Researcher: The target is a cupin domain-containing protein from Pseudomonadota, annotated as an (S)-ureidoglycine aminohydrolase. The site is a patch of strands and an adjoining loop, and the design is a 93-residue helical minibinder.

Target sequence: MKTRIWSGASSAPPLPIAETNASKNEDQTMTITAFGKYTAPKSTPITADLDGWKPVAGTPSMKTWIENKTADGKFLTGFWEAMPGTYHVTYKADELIHLFEGKVTLTEDGTGKTAQFSAGDSFQIDAGFVGTWKTEERIRKIFAIRIA

Starting binder: SEDERRFKELHKRLEELVDEIFENPSQETAEEIKEVVRERHEILKRLNGKDPPPSFIFMLVDRFEEASPETRERMAGYMDEFEDLFEELMRQQ

Here is the predicted structure of the unmutated complex.
């Protein structure tokens, strides 16, 4: 079966603040937001592929839990899950990552170089990265995203 | 390494050819793109093994999506040729 990639782009809208888990926001009586355990995120996940993420190989999918977003919208933190498969990704923001589970291979378009990370690893992807994100084993991570 | 240096050279050349084909579409430029892509892909496999998908296509798709309706019409046939190459390279993995 032949899949045309240039006409079927899965463009996710910009990450909205998910308001469907109001109990988490209602419980915030301090300037501290508790996320709980990554195995049972409290917010309702975004299940569409994020903006800048285009499927390339396999049947990748993701879930994104935005557990907190600053009032200016420029600092987003939460949990993320990805199933095996490959996306092409374009990073317009900086992202700090810690992997709880899984394995990823990142390949940069401009250099052809790869980096591999697995459970227990931490790394940062800076704005301007263009390349492939290959989820080799189901990923569960915590992330922090800074939008310029 | 020599492969890393050559890959960067080919990627830069590919960027130049993509700019050229969107300014002045031609079969000659399309064939040059395919030649560069094939060599770039062989190096990519040596650097990373069989698994990295041929990402060249996203350079073209991004430019196509930004292009005017007139340019998209001129480029549509070439984009089909490039997607055929992408699928060929994917089958080799």
């Amino acid at each position: 079966m032949k899949t045309r990639i240039w006409s079927g782009a899965s463009s996710a809208p910009p990450l909205p603040i998910a308001e469907t888990n109001a109990s988490k926001n209602e419980d915030q009586t301090m300037t501290i937001t508790a996320f709980g355990k990554y195995t049972a995120p409290k917010s309702t996940p975004i299940t569409a592929d994020l903006d800048g993420w285009k499927p390339v190989a396999g049947t990748p999918s993701m879930k994104t839990w935005i557990e907190n977003k600053t009032a200016d919208g420029k600092f987003l933190t939460g949990f993320w899950e990805a199933m095996p498969g490959t996306y092409h990704v374009t990073y317009k923001a900086d992202e700090l990552i810690h992997l709880f589970e899984g394995k990823v291979t990142l390949t940069e378009d401009g250099t052809g170089k790869t980096a591999q990370f697995s459970a227990g690893d931490s790394f940062q992807i800076d704005a301007g990265f263009v390349g492939t994100w290959k989820t080799e084993e189901r990923i569960r991570k915590i992330f922090a995203i800074r939008i310029a | 390494s020599e492969d890393e240096r050559r890959f960067k050279e080919l990627h830069k050349r590919l960027e130049e050819l993509v700019d050229e084909i969107f300014e002045n579409p031609s079969q000659e430029t399309a064939e040059e793109i395919k030649e560069v892509v094939r060599e770039r892909h062989e190096i990519l496999k040596r650097l990373n093994g069989k698994d990295p998908p041929p990402s060249f296509i996203f350079m073209l798709v991004d430019r196509f999506e930004e292009a005017s309706p007139e340019t998209r019409e001129r480029m549509a046939g070439y984009m089909d040729e490039f997607e055929d190459l992408f699928e060929e390279l994917m089958r080799q993995q």

What kind of evidence do we have?

Modeller: Every structure and verdict on binding here comes from computation, not experiment. Each round is compared with the current lead, initially the starting binder.

Researcher: Is complex formation favoured or disfavoured by R40K/D51E?

Modeller: Favoured, in the prediction, so both mutations carry forward. Binder Arg40, in helix 2, hydrogen-bonds to the backbone of target Asp109, which lysine only grazes. The binder's loop residue Asp51 forms a salt bridge with target Lys134, while Glu51 has no steady partner here. These losses don't explain the gain, and neither mutation can be credited alone.

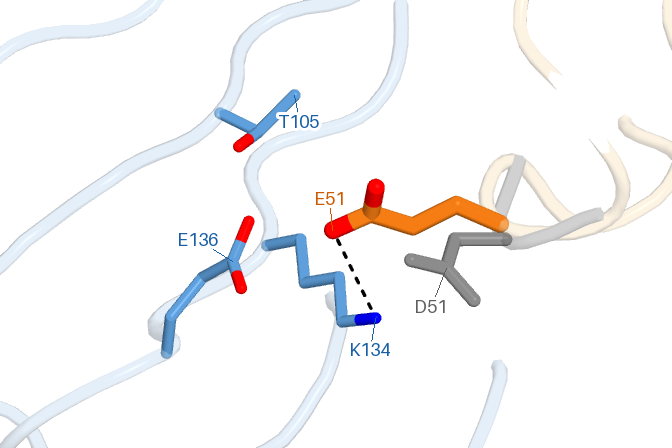
D51E near target Thr105, Lys134 and Glu136, with the old side chain gray, the new one orange and target residues blue. The close-ups each come from a single predicted structure, whose polar contacts are dashed; the text goes by what most predictions agree on, which may be fewer bonds.

Researcher: Would N24D/F58Y be a stronger or weaker candidate?

Modeller: Weaker, by prediction. Binder position 24 is in a loop, with no steady target contact either way. Binder Phe58, in helix 3, rests against target Lys54, Val56 and His88. Tyrosine keeps these, reaches target Ile5 and hydrogen-bonds to the backbone of target Pro55, so added contacts need not mean improvement.

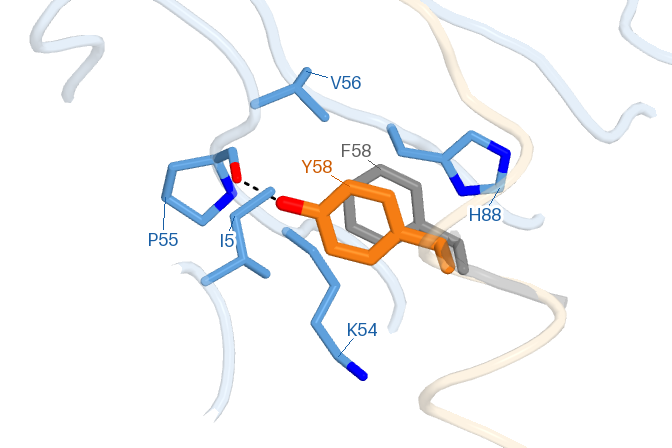
F58Y with target Ile5, Lys54, Pro55, Val56 and His88.

Researcher: F58Y alone: gain, loss or wash?

Modeller: A large predicted loss. The ring keeps its neighbours, but the backbone hydrogen bond is absent, and binder Glu83 stops packing against target Arg4 and Trp6. The hydroxyl may be awkward to accommodate where a plain ring fits.

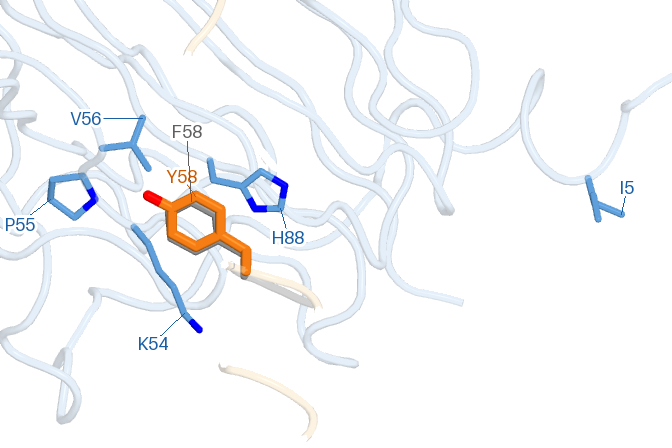
F58Y among target Ile5, Lys54, Pro55, Val56 and His88.

Researcher: How would E4Q/L44V fare against the current lead?

Modeller: Likely far worse, with no reliable bound arrangement predicted. In the lead, binder Glu4 in helix 1 just brushes target Lys113, and binder Leu44 in helix 2 lies against target Gly112. Glutamine removes a charge. Valine is shorter and less suited to helices, so it may fail to cover that glycine, but either mutation could be responsible.

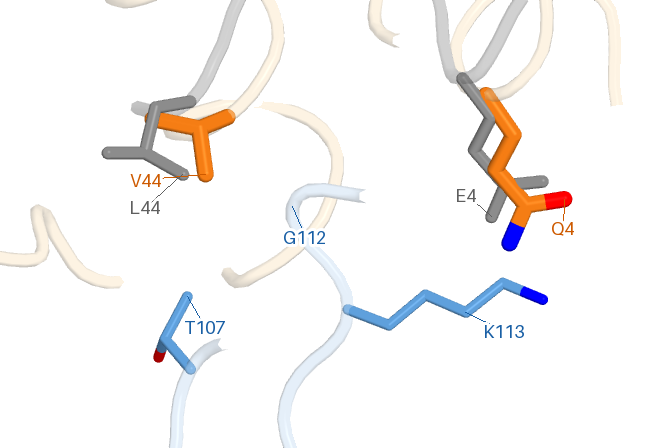
L44V and E4Q with target Thr107, Gly112 and Lys113.

Researcher: Is E65V/A76L beneficial, detrimental or neutral?

Modeller: Predicted to be highly detrimental, leaving the binder's placement uncertain. Binder Glu65, in helix 3, only skims target Lys54, and binder Ala76, in helix 4, has no steady target contact. Such slight contact doesn't explain the result. Losing a charge near the lysine or disturbing the binder's own helices might.

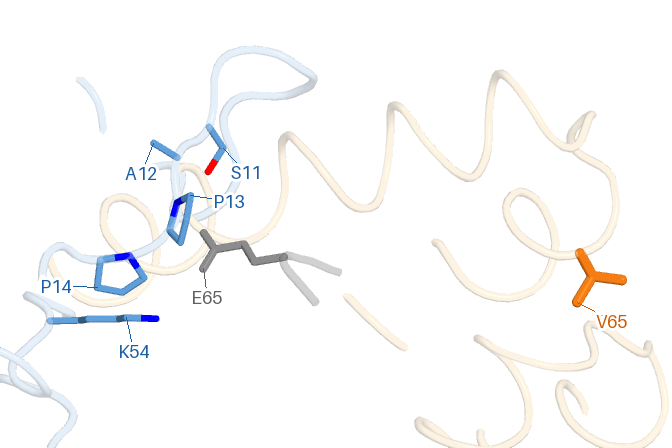
E65V laid onto the earlier design's pose, near target Ser11, Ala12, Pro13, Pro14 and Lys54.

Researcher: Does F7Y/P53V favour or disfavour the complex?

Modeller: It is predicted to favour it, and both join the lead. Binder Phe7, in helix 1, covers target Gly110, Thr111 and Gly112. Tyrosine keeps that cover and adds a hydrogen bond to the backbone of target Asp109. In the binder's loop, Pro53 touches target Val56 and Thr86, whereas valine touches Val56 and Thr132. Binder Glu4 also settles against target Lys113, while binder Phe86 leaves target Val56. The hydrogen bond plausibly helps, but its effect isn't isolated.

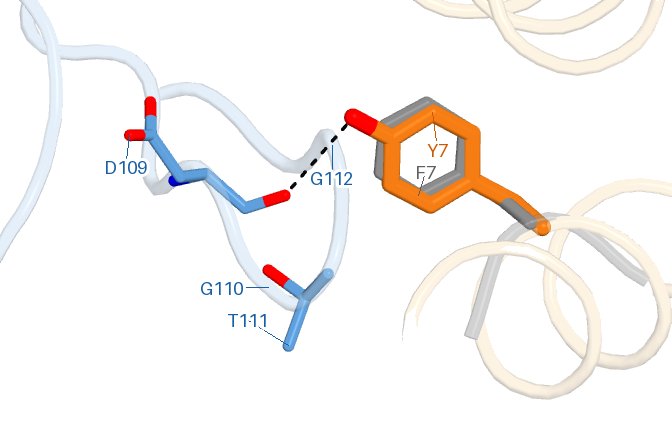
F7Y beside target Asp109, Gly110, Thr111 and Gly112.

Researcher: Is E4R/D62G a stronger or weaker candidate?

Modeller: Much weaker, the prediction says. Binder Arg4 still packs against target Lys113 and gains a hydrogen bond to the backbone of target Thr111, but it brings like charges together. In helix 3, glycine removes the salt bridge from binder Asp62 to target Lys54 and may loosen the helix. Either could outweigh the new bond and binder Phe86's return to target Val56.

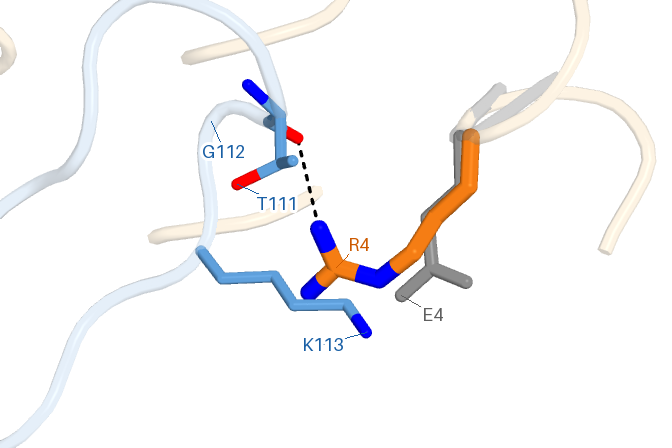
E4R with target Thr111, Gly112 and Lys113.

Researcher: Quick check on F58V/F86I: gain, loss or wash?

Modeller: A heavy computed loss, with no dependable docking. In the lead, binder Phe58 spans target Ile5, Lys54, Val56 and His88, and binder Phe86 in helix 4 also meets Ile5. Smaller, branched side chains probably cannot fill the space of those rings, though their separate effects are unknown.

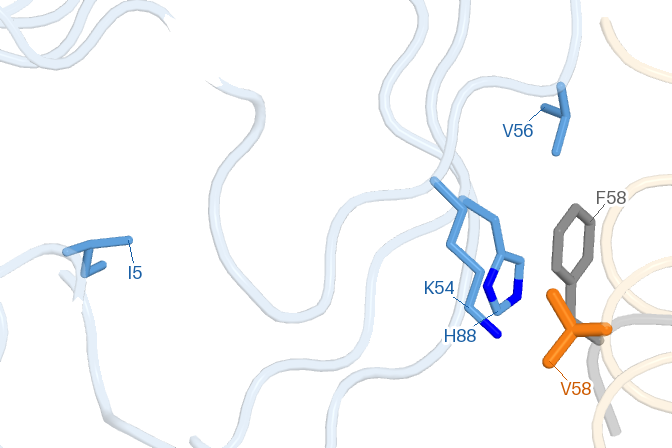
F58V with target Ile5, Lys54, Val56 and His88.

Researcher: Were the binder to carry H11G/S55N, how would it compare?

Modeller: It is expected to do far worse, and no convincing complex emerges. Binder His11, in helix 1, lies against target Asp109 and Gly110, and binder Ser55, in helix 3, hydrogen-bonds to the same aspartate. Glycine removes the ring, and asparagine moves the hydrogen-bonding group outward, so the hold on this target loop may suffer from both sides.

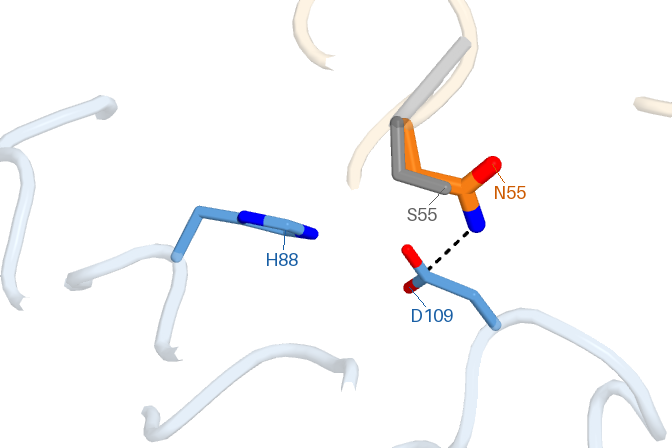
S55N near target His88 and Asp109.

Researcher: Which label suits F58Y on the current lead: beneficial, detrimental or neutral?

Modeller: Detrimental, as modelled. Tyrosine touches the same target residues as phenylalanine. Binder Asp80 gains a backbone hydrogen bond with target Arg4, while binder Glu4 loses target Lys113. These shifts give no clear cause, but the hydroxyl is unfavourable in this background too.

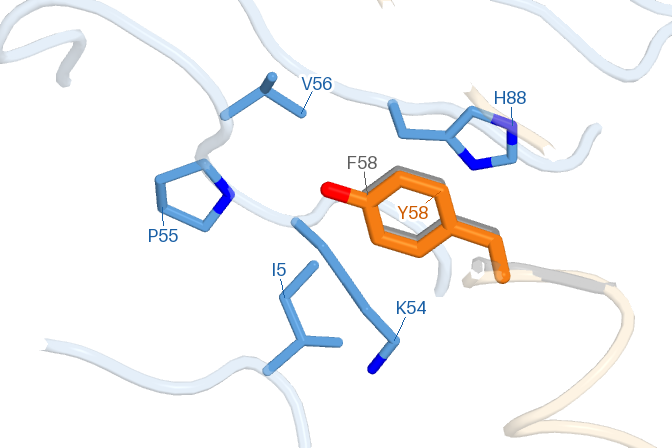
F58Y surrounded by target Ile5, Lys54, Pro55, Val56 and His88.

Researcher: Is complex formation favoured or disfavoured by H11K?

Modeller: Strongly disfavoured in the prediction, which finds no trustworthy placement. Lysine might seem a natural partner for target Asp109, but binder His11 packs against that residue and Gly110. Together with the glycine variant, this suggests that the compact ring offers a fit that positive charge cannot replace.

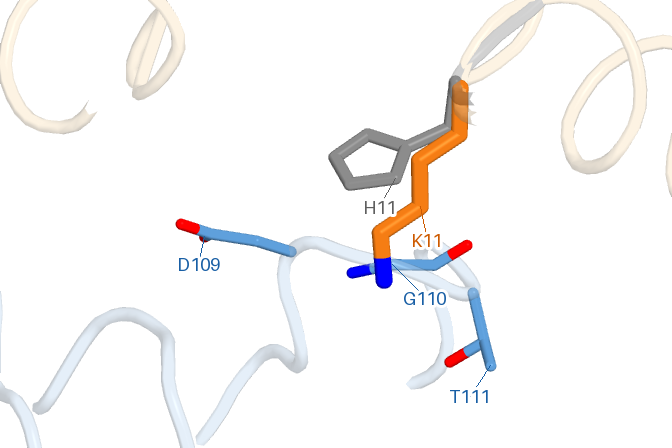
H11K laid onto the earlier design's pose, beside target Asp109, Gly110 and Thr111.

Researcher: Would F64W/M79V make a stronger or weaker candidate?

Modeller: A far weaker one, computationally. Binder Phe64 in helix 3 and Met79 in helix 4 both pack against target Trp6, and neither replacement holds any steady target contact. Tryptophan may be too bulky and valine too short. A new hydrogen bond from binder His11 to the backbone of target Asp109 doesn't compensate.

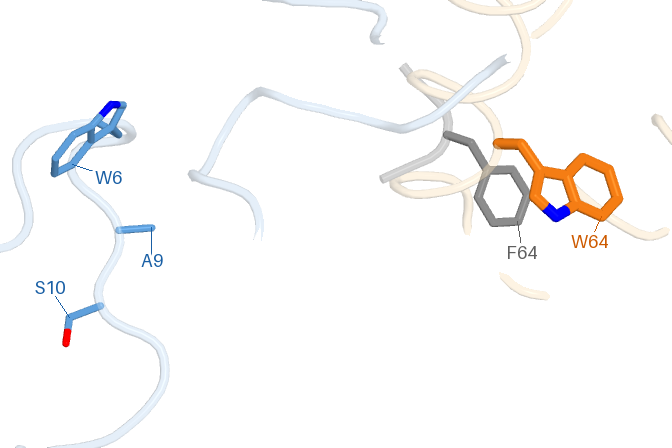
F64W near target Trp6, Ala9 and Ser10.

Researcher: And K8E/F58L: gain, loss or wash?

Modeller: A large predicted loss, without a well-defined complex. Binder Lys8, in helix 1, leans on target Thr111, and glutamate reverses its charge near target Asp109. Leucine keeps binder position 58 hydrophobic but lacks the flat face that meets target Val56 and His88. That fits a preference for phenylalanine, although the charge reversal could also be to blame.

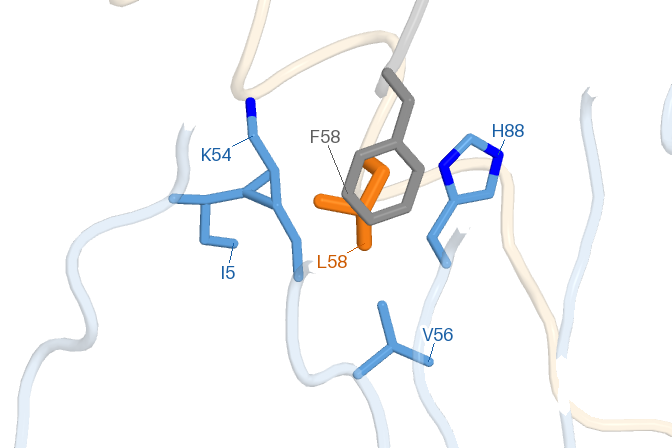
F58L with target Ile5, Lys54, Val56 and His88.

Researcher: How would S55T fare against the current lead?

Modeller: Likely better, by prediction, and it is kept. Threonine preserves the hydrogen bond from binder Ser55 to target Asp109 and adds packing against Asp109 and target His88. Binder Phe86 also regains target Val56. The extra methyl group probably fills a small gap while leaving the hydroxyl in place.

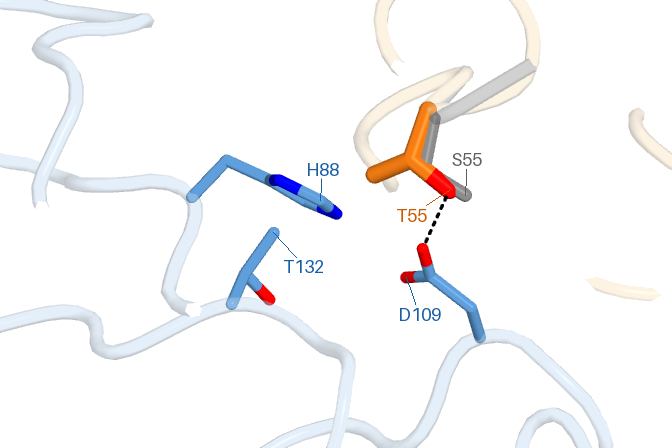
S55T with target His88, Asp109 and Thr132.

Researcher: Choose a label for L47S/V53N: beneficial, detrimental or neutral.

Modeller: Severely detrimental in the prediction, with no settled binding position. Binder Leu47, in helix 2, covers target Gly112, and binder Val53 sits against target Val56 and Thr132. Both become polar, which probably sacrifices hydrophobic packing, though the damage can't be apportioned.

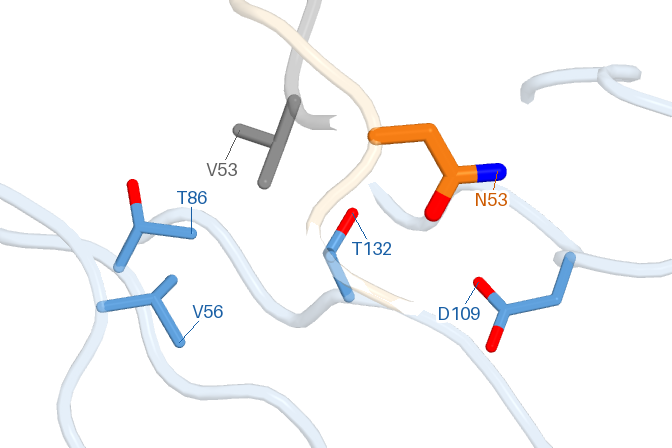
V53N near target Val56, Thr86, Asp109 and Thr132.

Researcher: Which design comes out best overall?

Modeller: The one carrying F7Y/R40K/D51E/P53V/S55T. It is predicted to bind far better than the start, with a confidently modelled interface in which binder Glu51 does form a salt bridge with target Lys134.

Final binder: SEDERRYKELHKRLEELVDEIFENPSQETAEEIKEVVREKHEILKRLNGKEPVPTFIFMLVDRFEEASPETRERMAGYMDEFEDLFEELMRQQ

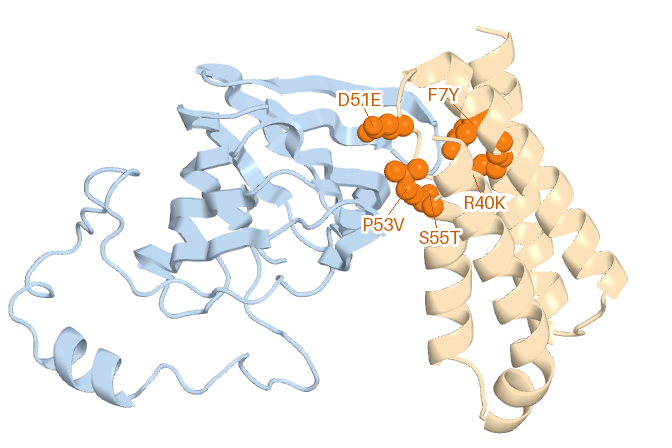
The whole final complex, with the target pale blue, the binder pale orange and side chains that differ from the start as orange spheres.

Researcher: So what does this target want from a binder?

Modeller: The predictions favour close packing around the target's stretch from Asp109 to Gly112. The binder supplies rings at Tyr7 and His11, hydrophobic cover from Leu44 and Leu47, and hydrogen bonds to Asp109 from Tyr7 and Thr55. On the strands, they favour nonpolar binder Phe58, Val53 and Phe86 around target Val56, with acidic binder Glu4, Glu51 and Asp62 facing target Lys113, Lys134 and Lys54, respectively.

Single mutations give the firmest guidance for the binder: prefer threonine to serine at 55, and avoid tyrosine at 58 and lysine at 11. Paired mutations argue, less certainly, against shrinking hydrophobic contacts or making them polar, removing acids near target lysines, putting glycine in helices, and disturbing the packing around target Trp6.